The target is the sulfur carrier subunit of molybdopterin synthase from a jawed vertebrate, a small protein with a ubiquitin-like fold. Its site combines a hydrophobic patch of strand residues with surrounding loops, and the binder is a 79-residue, three-helix miniprotein. All structures and binding outcomes here are computed predictions, with no measurements behind them.

Target sequence: MCGSVVFFFSRPRSPDRRLFPAQVSVLYFARSAELAGLRCETLSVPRQITSLQLWEEIVKIHPRLAVIRDQVVFAVQQEYVLLGDQLLVLQPGDEVAIIPPISGG

Starting binder: SRIARIYRDLLRIAQIQNASPRRIRRIIRRLRRYLRELRRMARARGFSRAEQELIAEAIALGRIVLRLRRRLLRRRLAQ

A model of the two together, with the target as the first chain:
Amino acid sequence: MCGSVVFFFSRPRSPDRRLFPAQVSVLYFARSAELAGLRCETLSVPRQITSLQLWEEIVKIHPRLAVIRDQVVFAVQQEYVLLGDQLLVLQPGDEVAIIPPISGG
Amino acid sequence: SRIARIYRDLLRIAQIQNASPRRIRRIIRRLRRYLRELRRMARARGFSRAEQELIAEAIALGRIVLRLRRRLLRRRLAQ
């Protein structure tokens, strides 16, 4: 689906295989795609991560996304996820959707 | 364009948080109609490459939003 590969952002691999990162597809739509500069990408992230931490990792890569934080719909595995302390257990191939607000008139 | 109007409505629907079960059911029916229409467009001739990409993006968004709304309805009916 997404073609981006992040393998070349090296990090020390843990000897414990329970800490293997998950490669997830991040999907951007409309304003979030404009702010990120692409429609989808694959990210390597910790398998256990809070929803806020995951959002923060994405914003580190795409700082402009910070402007929609308070109104974004953050969907993981096609479920609505509130940004906060909610712990996510991610599997390889999981989808994360960044659905932006509509600019109001 | 029709595709862009559907796309914008999908974004608006995704933001709806406090809706009655009756409204959520209407939304689900609308989402199903949108997806049927978008899938028909995806099979049709005459759309530019850019339009074909937008149709595909709208279908992807619509499937996500439909699942979110169906889960919301189930939770509301279980209360």
């Amino acid at each position: 689906m997404c073609g981006s590969v992040v393998f070349f952002f090296s990090r020390p691999r843990s000897p414990d295989r329970r800490l293997f990162p998950a490669q997830v597809s991040v999907l951007y739509f409309a304003r979030s795609a404009e702010l990120a500069g692409l429609r989808c990408e694959t990210l390597s992230v910790p398998r256990q991560i809070t929803s806020l931490q995951l959002w923060e990792e994405i914003v580190k890569i795409h700082p402009r996304l910070a402007v929609i934080r308070d109104q974004v719909v953050f969907a993981v595995q096609q479920e609505y996820v509130l940004l906060g302390d909610q712990l996510l257990v991610l599997q390889p191939g999981d989808e994360v959707a960044i659905i932006p607000p509509i600019s109001g008139g | 364009s029709r595709i862009a109007r559907i796309y914008r409505d999908l974004l608006r629907i995704a933001q709806i948080q406090n809706a009655s079960p009756r409204r959520i059911r209407r939304i689900i029916r609308r989402l199903r109609r949108y997806l049927r229409e978008l899938r028909r467009m995806a099979r049709a001739r005459g759309f530019s490459r850019a339009e074909q990409e937008l149709i595909a993006e709208a279908i992807a968004l619509g499937r996500i939003v439909l699942r979110l709304r169906r889960r919301l309805l189930r939770r509301r009916l279980a209360q």

At the start, binder helix 1 lies against target Phe29, Ala30 and the Pro100 to Ile102 loop. Helix 3 runs from target Arg39 across Phe29 and Ile99 to Gln78, Glu79 and Tyr80. Each round alters the template, meaning the best design so far, and is compared with it. Residues are the binder's unless identified as the target's.

The first round makes Y7R/A60R, and predicted affinity shows little departure from the template. Arg7 still rests on target Ala30 but lacks the tyrosine's hydrogen bond to that backbone and its contact with target Phe29. Arg60 brings a like charge near target Arg39. New interactions, including a salt bridge from Arg75 to target Glu79, may offset these costs. The template stays.

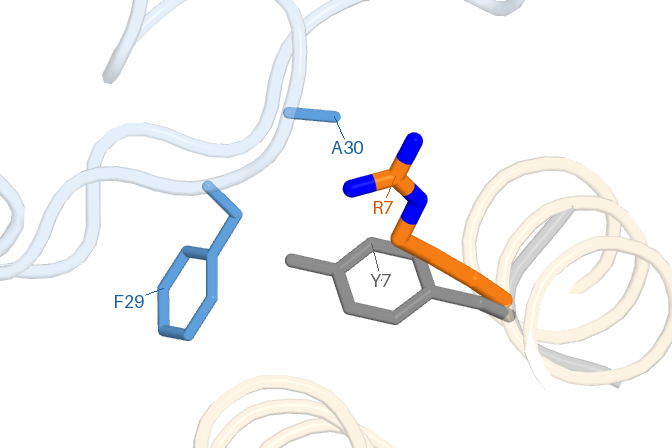
Y7R beside target Phe29 and Ala30, with the old side chain gray, the new one orange and target residues blue. Dashes in these pictures mark polar contacts in a single prediction; only those that persist from model to model count as bonds in the text.

R8W/Q15F/Q17W/L61Y is expected to leave the binder holding the target far less tightly, and it is dropped. No reliable complex emerges. Gln15 had hydrogen-bonded to the backbone of target Gln71 and Pro100, which a phenylalanine side chain cannot do, and Leu61 had covered target Phe29 and Ile99. Four new aromatics may crowd the interface, but none can be singled out.

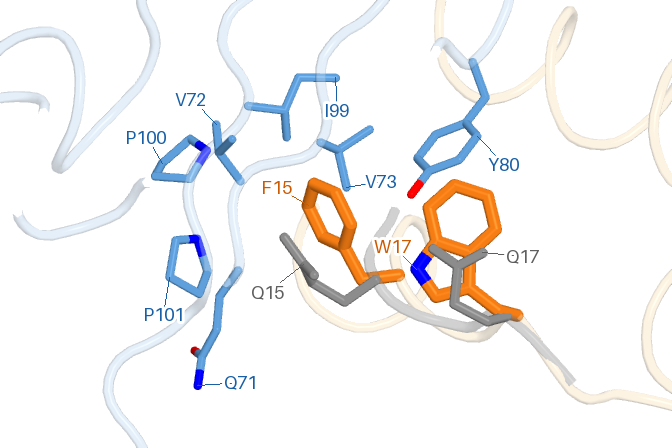
Q15F and Q17W laid onto the earlier pose, near target Gln71, Tyr80 and Ile99 to Pro101.

The A60T/I64V variant is predicted to bind more tightly, and it becomes the template. In helix 3, Thr60 sits against target Phe29, which alanine only grazed. Val64 gives up the isoleucine's packing on target Phe29 and Gln78 and lightly touches the neighboring strands. Ala14 also settles on target Ile99 and Arg75 pairs with target Glu79, although Tyr7 and Gln15 lose contacts. Redistributing bulk plausibly seats the helix better.

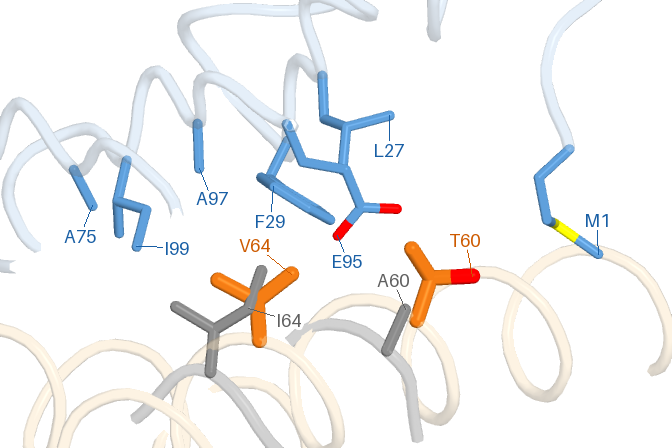
I64V and A60T with target Leu27, Phe29, Glu95, Ala97 and Ile99.

With L11A/L61E, predicted affinity falls sharply, and the variant is discarded without a credible binding pose. Leu11 had rested on target Pro100, and Leu61 on target Phe29 and Ile99. Shortening one removes nonpolar surface, while charging the other would put a carboxylate on a patch that offers it no partner.

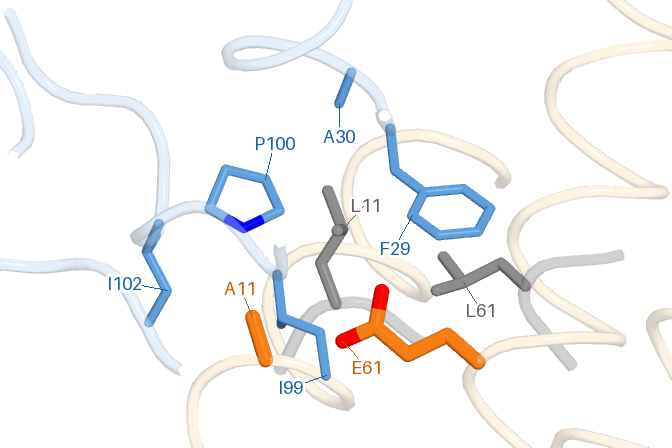
L61E and L11A with target Phe29, Ala30, Ile99, Pro100 and Ile102.

A14G/R75I gives a worse predicted binder and is set aside. Gly14 keeps the backbone hydrogen bond to target Tyr80, but has no methyl group to lay on target Ile99, and Leu61 loses that contact too. Ile75 cannot keep the salt bridge to target Glu79. Poorer coverage of the hydrophobic patch is a plausible cause, as is glycine's tendency to loosen a helix.

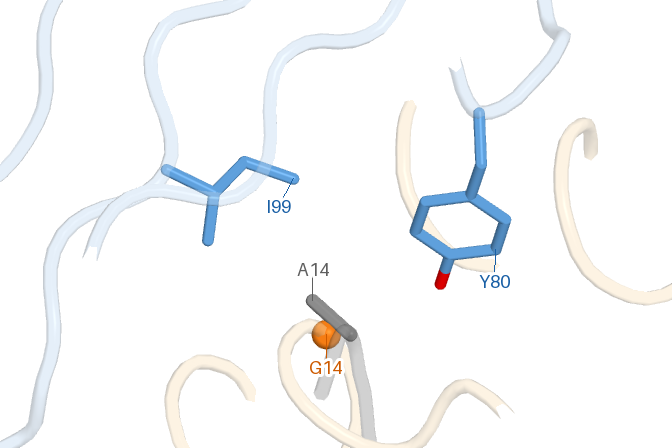
A14G with target Tyr80 and Ile99.

The predicted effect of R12M/I13V/R71A/R75H is weaker binding, so the template holds. Met12 preserves packing on target Ile102, and Val13 loses only a glancing contact. The larger change is in helix 3, where Ala71 hardly reaches target Glu79 and His75 forms no salt bridge to it. Removing both arginines beside this acidic residue may be the cost.

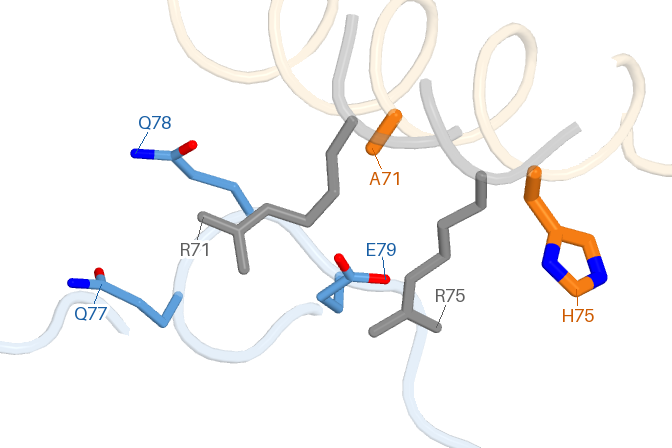
R71A and R75H with target Gln77, Gln78 and Glu79.

For A44G/R67N, predicted affinity improves, and both substitutions are carried forward. Arg67 has no lasting contact in the template, whereas the shorter, neutral Asn67 fits against target Gln78. That is the visible gain, although Gly44, in a loop off the interface, could contribute by easing the turn between helices.

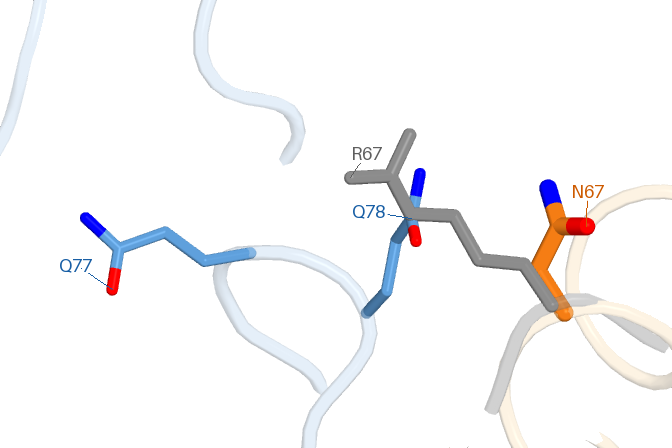
R67N with target Gln77 and Gln78.

L11A/R12L/I16L/R75K is expected to loosen binding and is not kept. Ala11 retains target Ile102 but no longer reaches target Pro100, Leu12 only brushes target Ile102, and Arg69 stops packing on target Tyr80. Leu16 changes little, and Lys75 preserves the salt bridge. The decline may therefore reflect a thinner grip by helix 1 on the target's proline-containing loop.

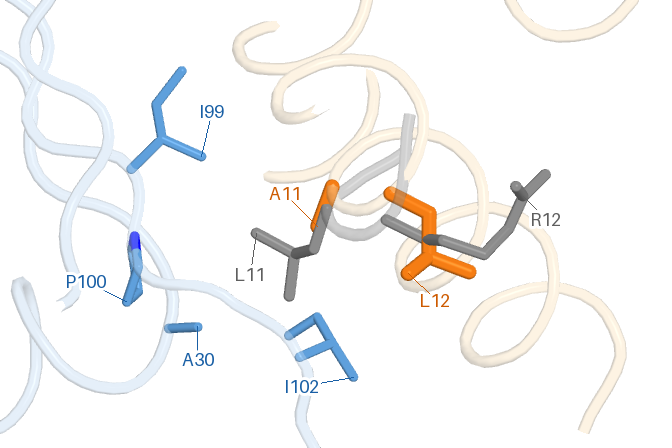
L11A and R12L with target Ala30, Ile99, Pro100 and Ile102.

The I13K/L61R variant is predicted to bind far less tightly, and it is dropped. The model finds no dependable placement for it. Ile13 had only skimmed target Tyr80, so suspicion falls on position 61, where arginine would bring a charge onto target Phe29 and Ile99, near target Arg39. Both charge signs have now accompanied a large loss here, though never as lone substitutions.

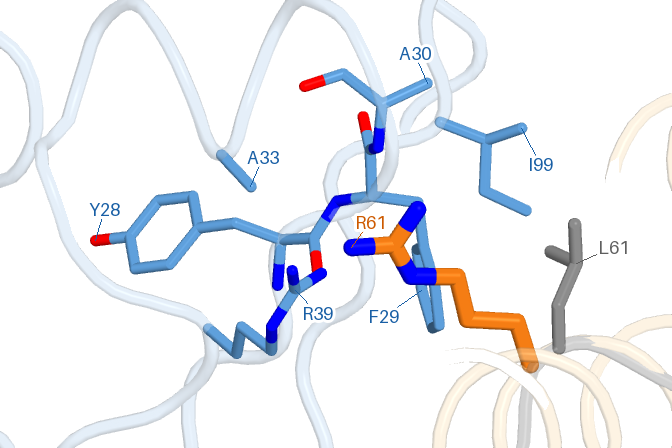
L61R laid onto the earlier pose, near target Phe29, Arg39 and Ile99.

With L11M/R63A, expected affinity is greatly decreased, and the template stays. Met11 shifts from target Ile102 toward target Ile99 while keeping target Pro100, and Leu61 loses its hold on Ile99. Ala63 removes the template's salt bridge to target Glu95. Either the disturbed hydrophobic fit or the missing charge pair could account for the drop.

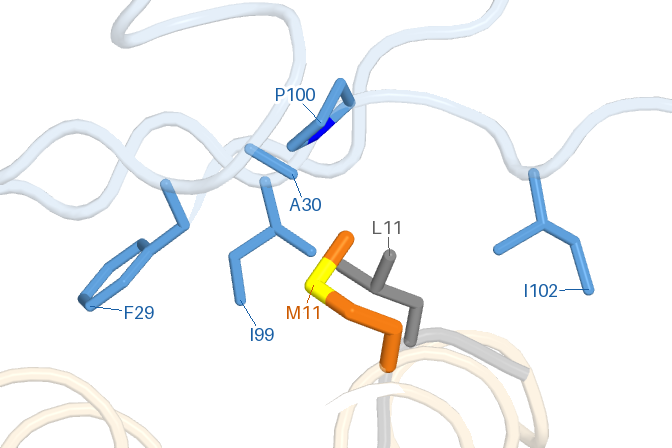
L11M with target Phe29, Ala30, Ile99, Pro100 and Ile102.

R12N/E57V makes a worse binder by prediction and is left behind. Val57 still touches target Arg39, but it can neither pair with that charge nor hydrogen-bond to the target's Ala30 backbone as glutamate did. Asn12 is seemingly too short to cover target Ile102. New helix 1 contacts come at the expense of Tyr7 on target Ala30 and Leu11 on target Pro100.

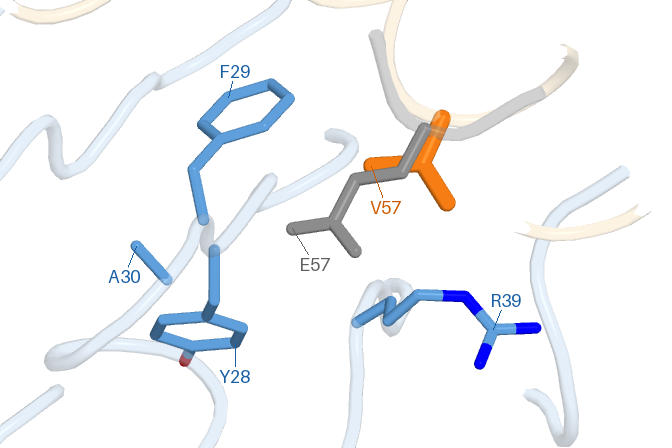
E57V with target Tyr28, Phe29, Ala30 and Arg39.

The computed effect of R63L/V65I is much weaker binding, and neither substitution is kept. Leu63 trades the salt bridge to target Glu95 for a faint contact with target Phe9, while position 65 remains marginal to the interface. Glu57 and Arg71 also lose packing on their charged partners, hinting that helix 3 shifts. A second large decline without Arg63 suggests that its charge pair matters.

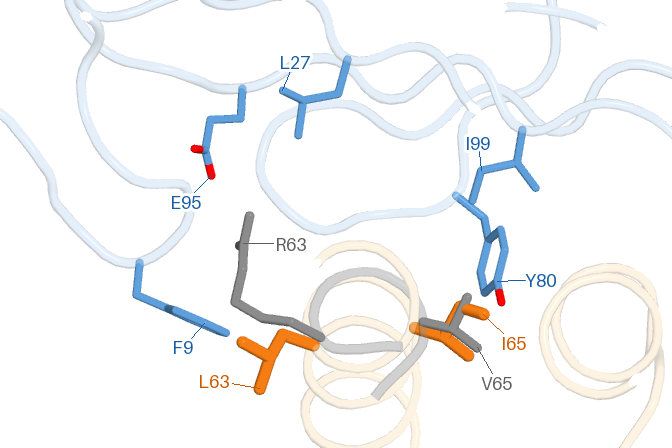
R63L and V65I with target Phe9, Leu27, Tyr80, Glu95 and Ile99.

For Y7F/R8K, predicted affinity is about level with the template, which is retained. Phe7 stays on target Ala30 without the hydroxyl that bonded to its backbone, and Lys8 skims target Ile102 as arginine did. As in the first round, the hydrogen bond from position 7 appears dispensable.

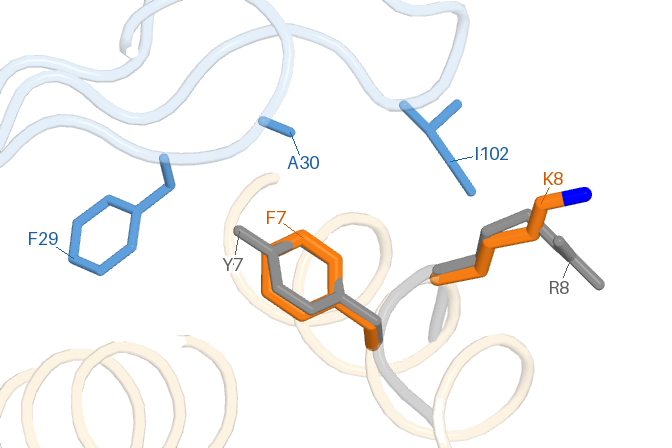
Y7F and R8K with target Phe29, Ala30 and Ile102.

Q15N/S20G is expected to leave binding about as tight, so it is not adopted. Asn15 turns the glutamine's loose contacts into a hydrogen bond to the target's Pro100 backbone and packing on target Pro101 and Ile102. However, Gln17 leaves target Tyr80 and Glu57 loses its bond to target Ala30, which may cancel the gain. Position 20 stays off the interface.

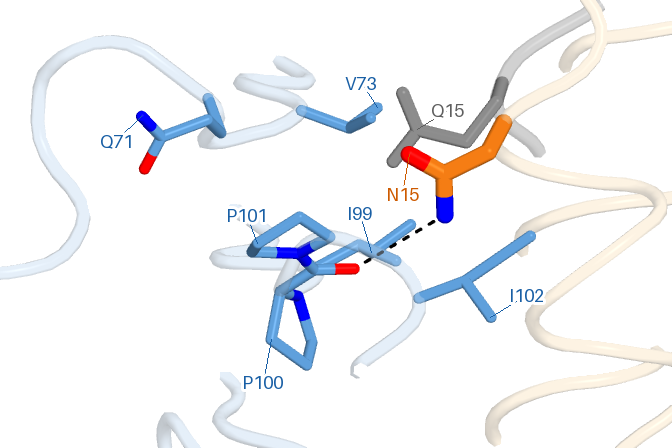
Q15N with target Gln71, Val73 and Ile99 to Ile102.

The R12E/A14L/R69Y/R71Y variant is predicted to bind much less tightly, and it is discarded. It yields no trustworthy complex. Ala14 had fitted closely by target Tyr80 and Ile99, Arg69 had hydrogen-bonded to target Tyr80, and Arg71 had paired with target Glu79. Crowding and lost charge pairing are both plausible, and Glu12 also alters a contact with target Ile102.

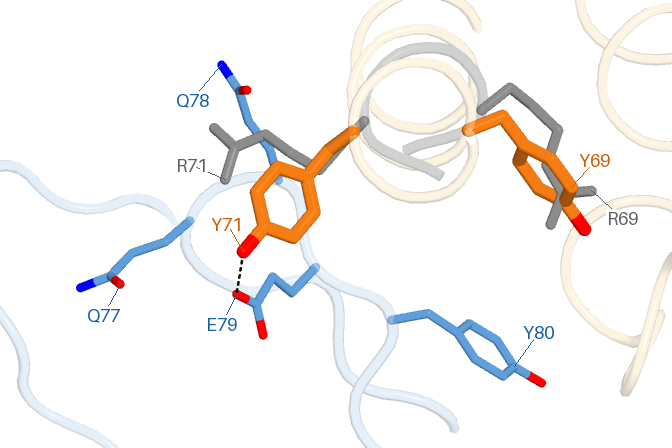
R71Y and R69Y with target Gln77, Gln78, Glu79 and Tyr80.

With S20P/P21I/R69Q/R75S, predicted affinity increases, and all four substitutions enter the template. Gln69 keeps the hydrogen bond to target Tyr80 but not the packing, Ser75 gives up the salt bridge to target Glu79, and positions 20 and 21 do not engage the target. The contacts do not explain the gain. They do suggest that Arg75's salt bridge was not the main loss in earlier rounds.

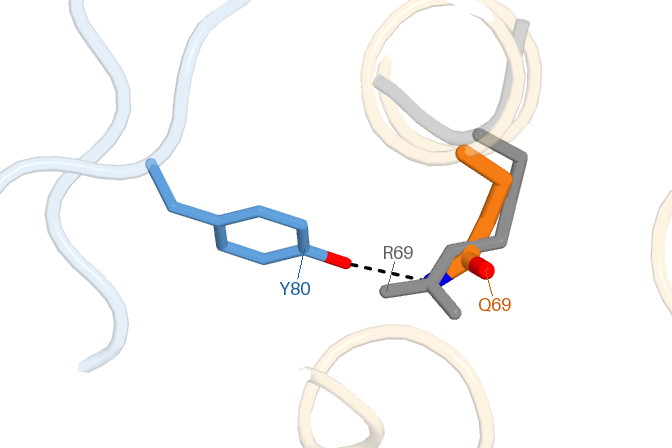
R69Q with target Tyr80.

A14H/R63M yields a worse predicted binder and is not retained. His14 hydrogen-bonds to target Tyr80 and packs against both it and target Ile99, while Met63 loses the salt bridge to target Glu95. The decline is milder than with the other Arg63 replacements, but the added contacts at position 14 evidently do not make up for the costs.

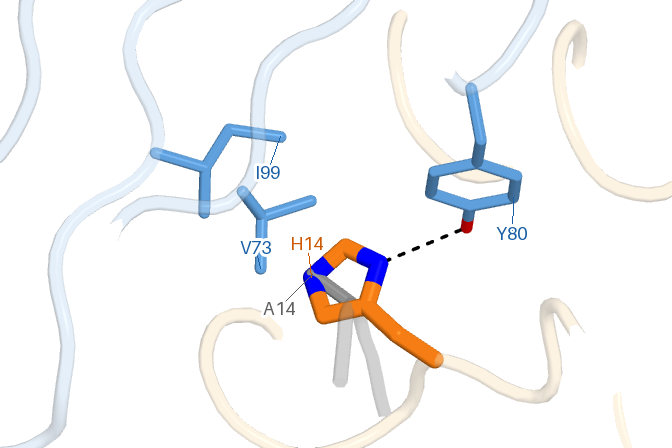
A14H with target Val73, Tyr80 and Ile99.

The expected effect of A14E/Q15R/E57D/L61Y is weaker binding, and the template stands. Glu14 loses both alanine contacts, and Arg15 turns toward target Tyr80, which Gln17 leaves. Asp57 forms a salt bridge with target Arg39 but misses target Ala30, as Tyr7 now does. Tyr61 still covers target Phe29 and Ile99, so an aromatic ring can fit there, and the rearrangement of helix 1 may be the greater cost.

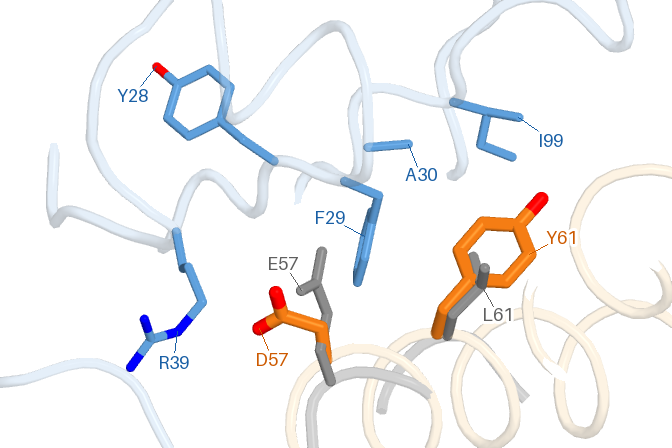
E57D and L61Y with target Tyr28, Phe29, Ala30, Arg39 and Ile99.

The best design carries S20P/P21I/A44G/A60T/I64V/R67N/R69Q/R75S. It has a confidently modelled interface and is predicted to bind far better than the starting binder.

Final binder: SRIARIYRDLLRIAQIQNAPIRRIRRIIRRLRRYLRELRRMARGRGFSRAEQELIAEAITLGRVVLNLQRRLLRSRLAQ

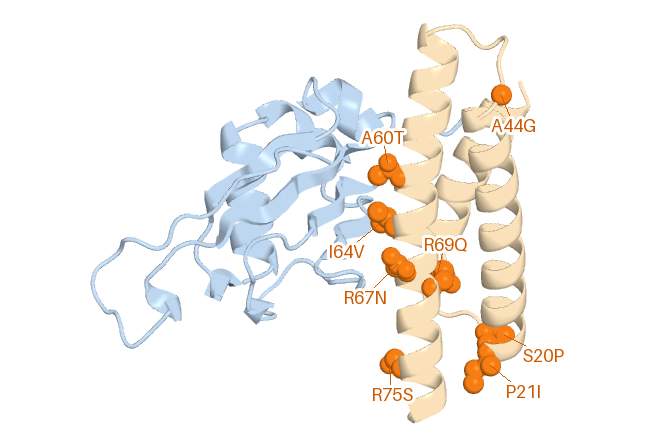
The final complex, with the target pale blue, the binder pale orange and side chains that differ from the start as orange spheres.

The predictions favor a binder that covers target Phe29 and Ile99 with uncharged, well-fitted side chains: Leu61 at the center, the Thr60 and Val64 pair beside it, and a small Ala14 that also bonds through its backbone to target Tyr80. Leu11 and the long side chain of Arg12 hold the target's Pro100 to Ile102 loop, while Leu68 lies across target Ala75 and Gln78 to Tyr80. Around this core, the favored partners are Glu57 by target Ala30 and Arg39, Arg63 for target Glu95, and Arg71 for target Glu79. Neutral amides suit position 67 against target Gln78 and position 69 against target Tyr80.

Positions 7 and 15 tolerate some variation, and position 75 needs no charge. The predictions argue against charging position 61, replacing Leu11 or Ala14, shortening position 12, and stripping the charges from 57, 63 or 71. Because every round combines substitutions, these preferences are inferences, firmest where several variants agree.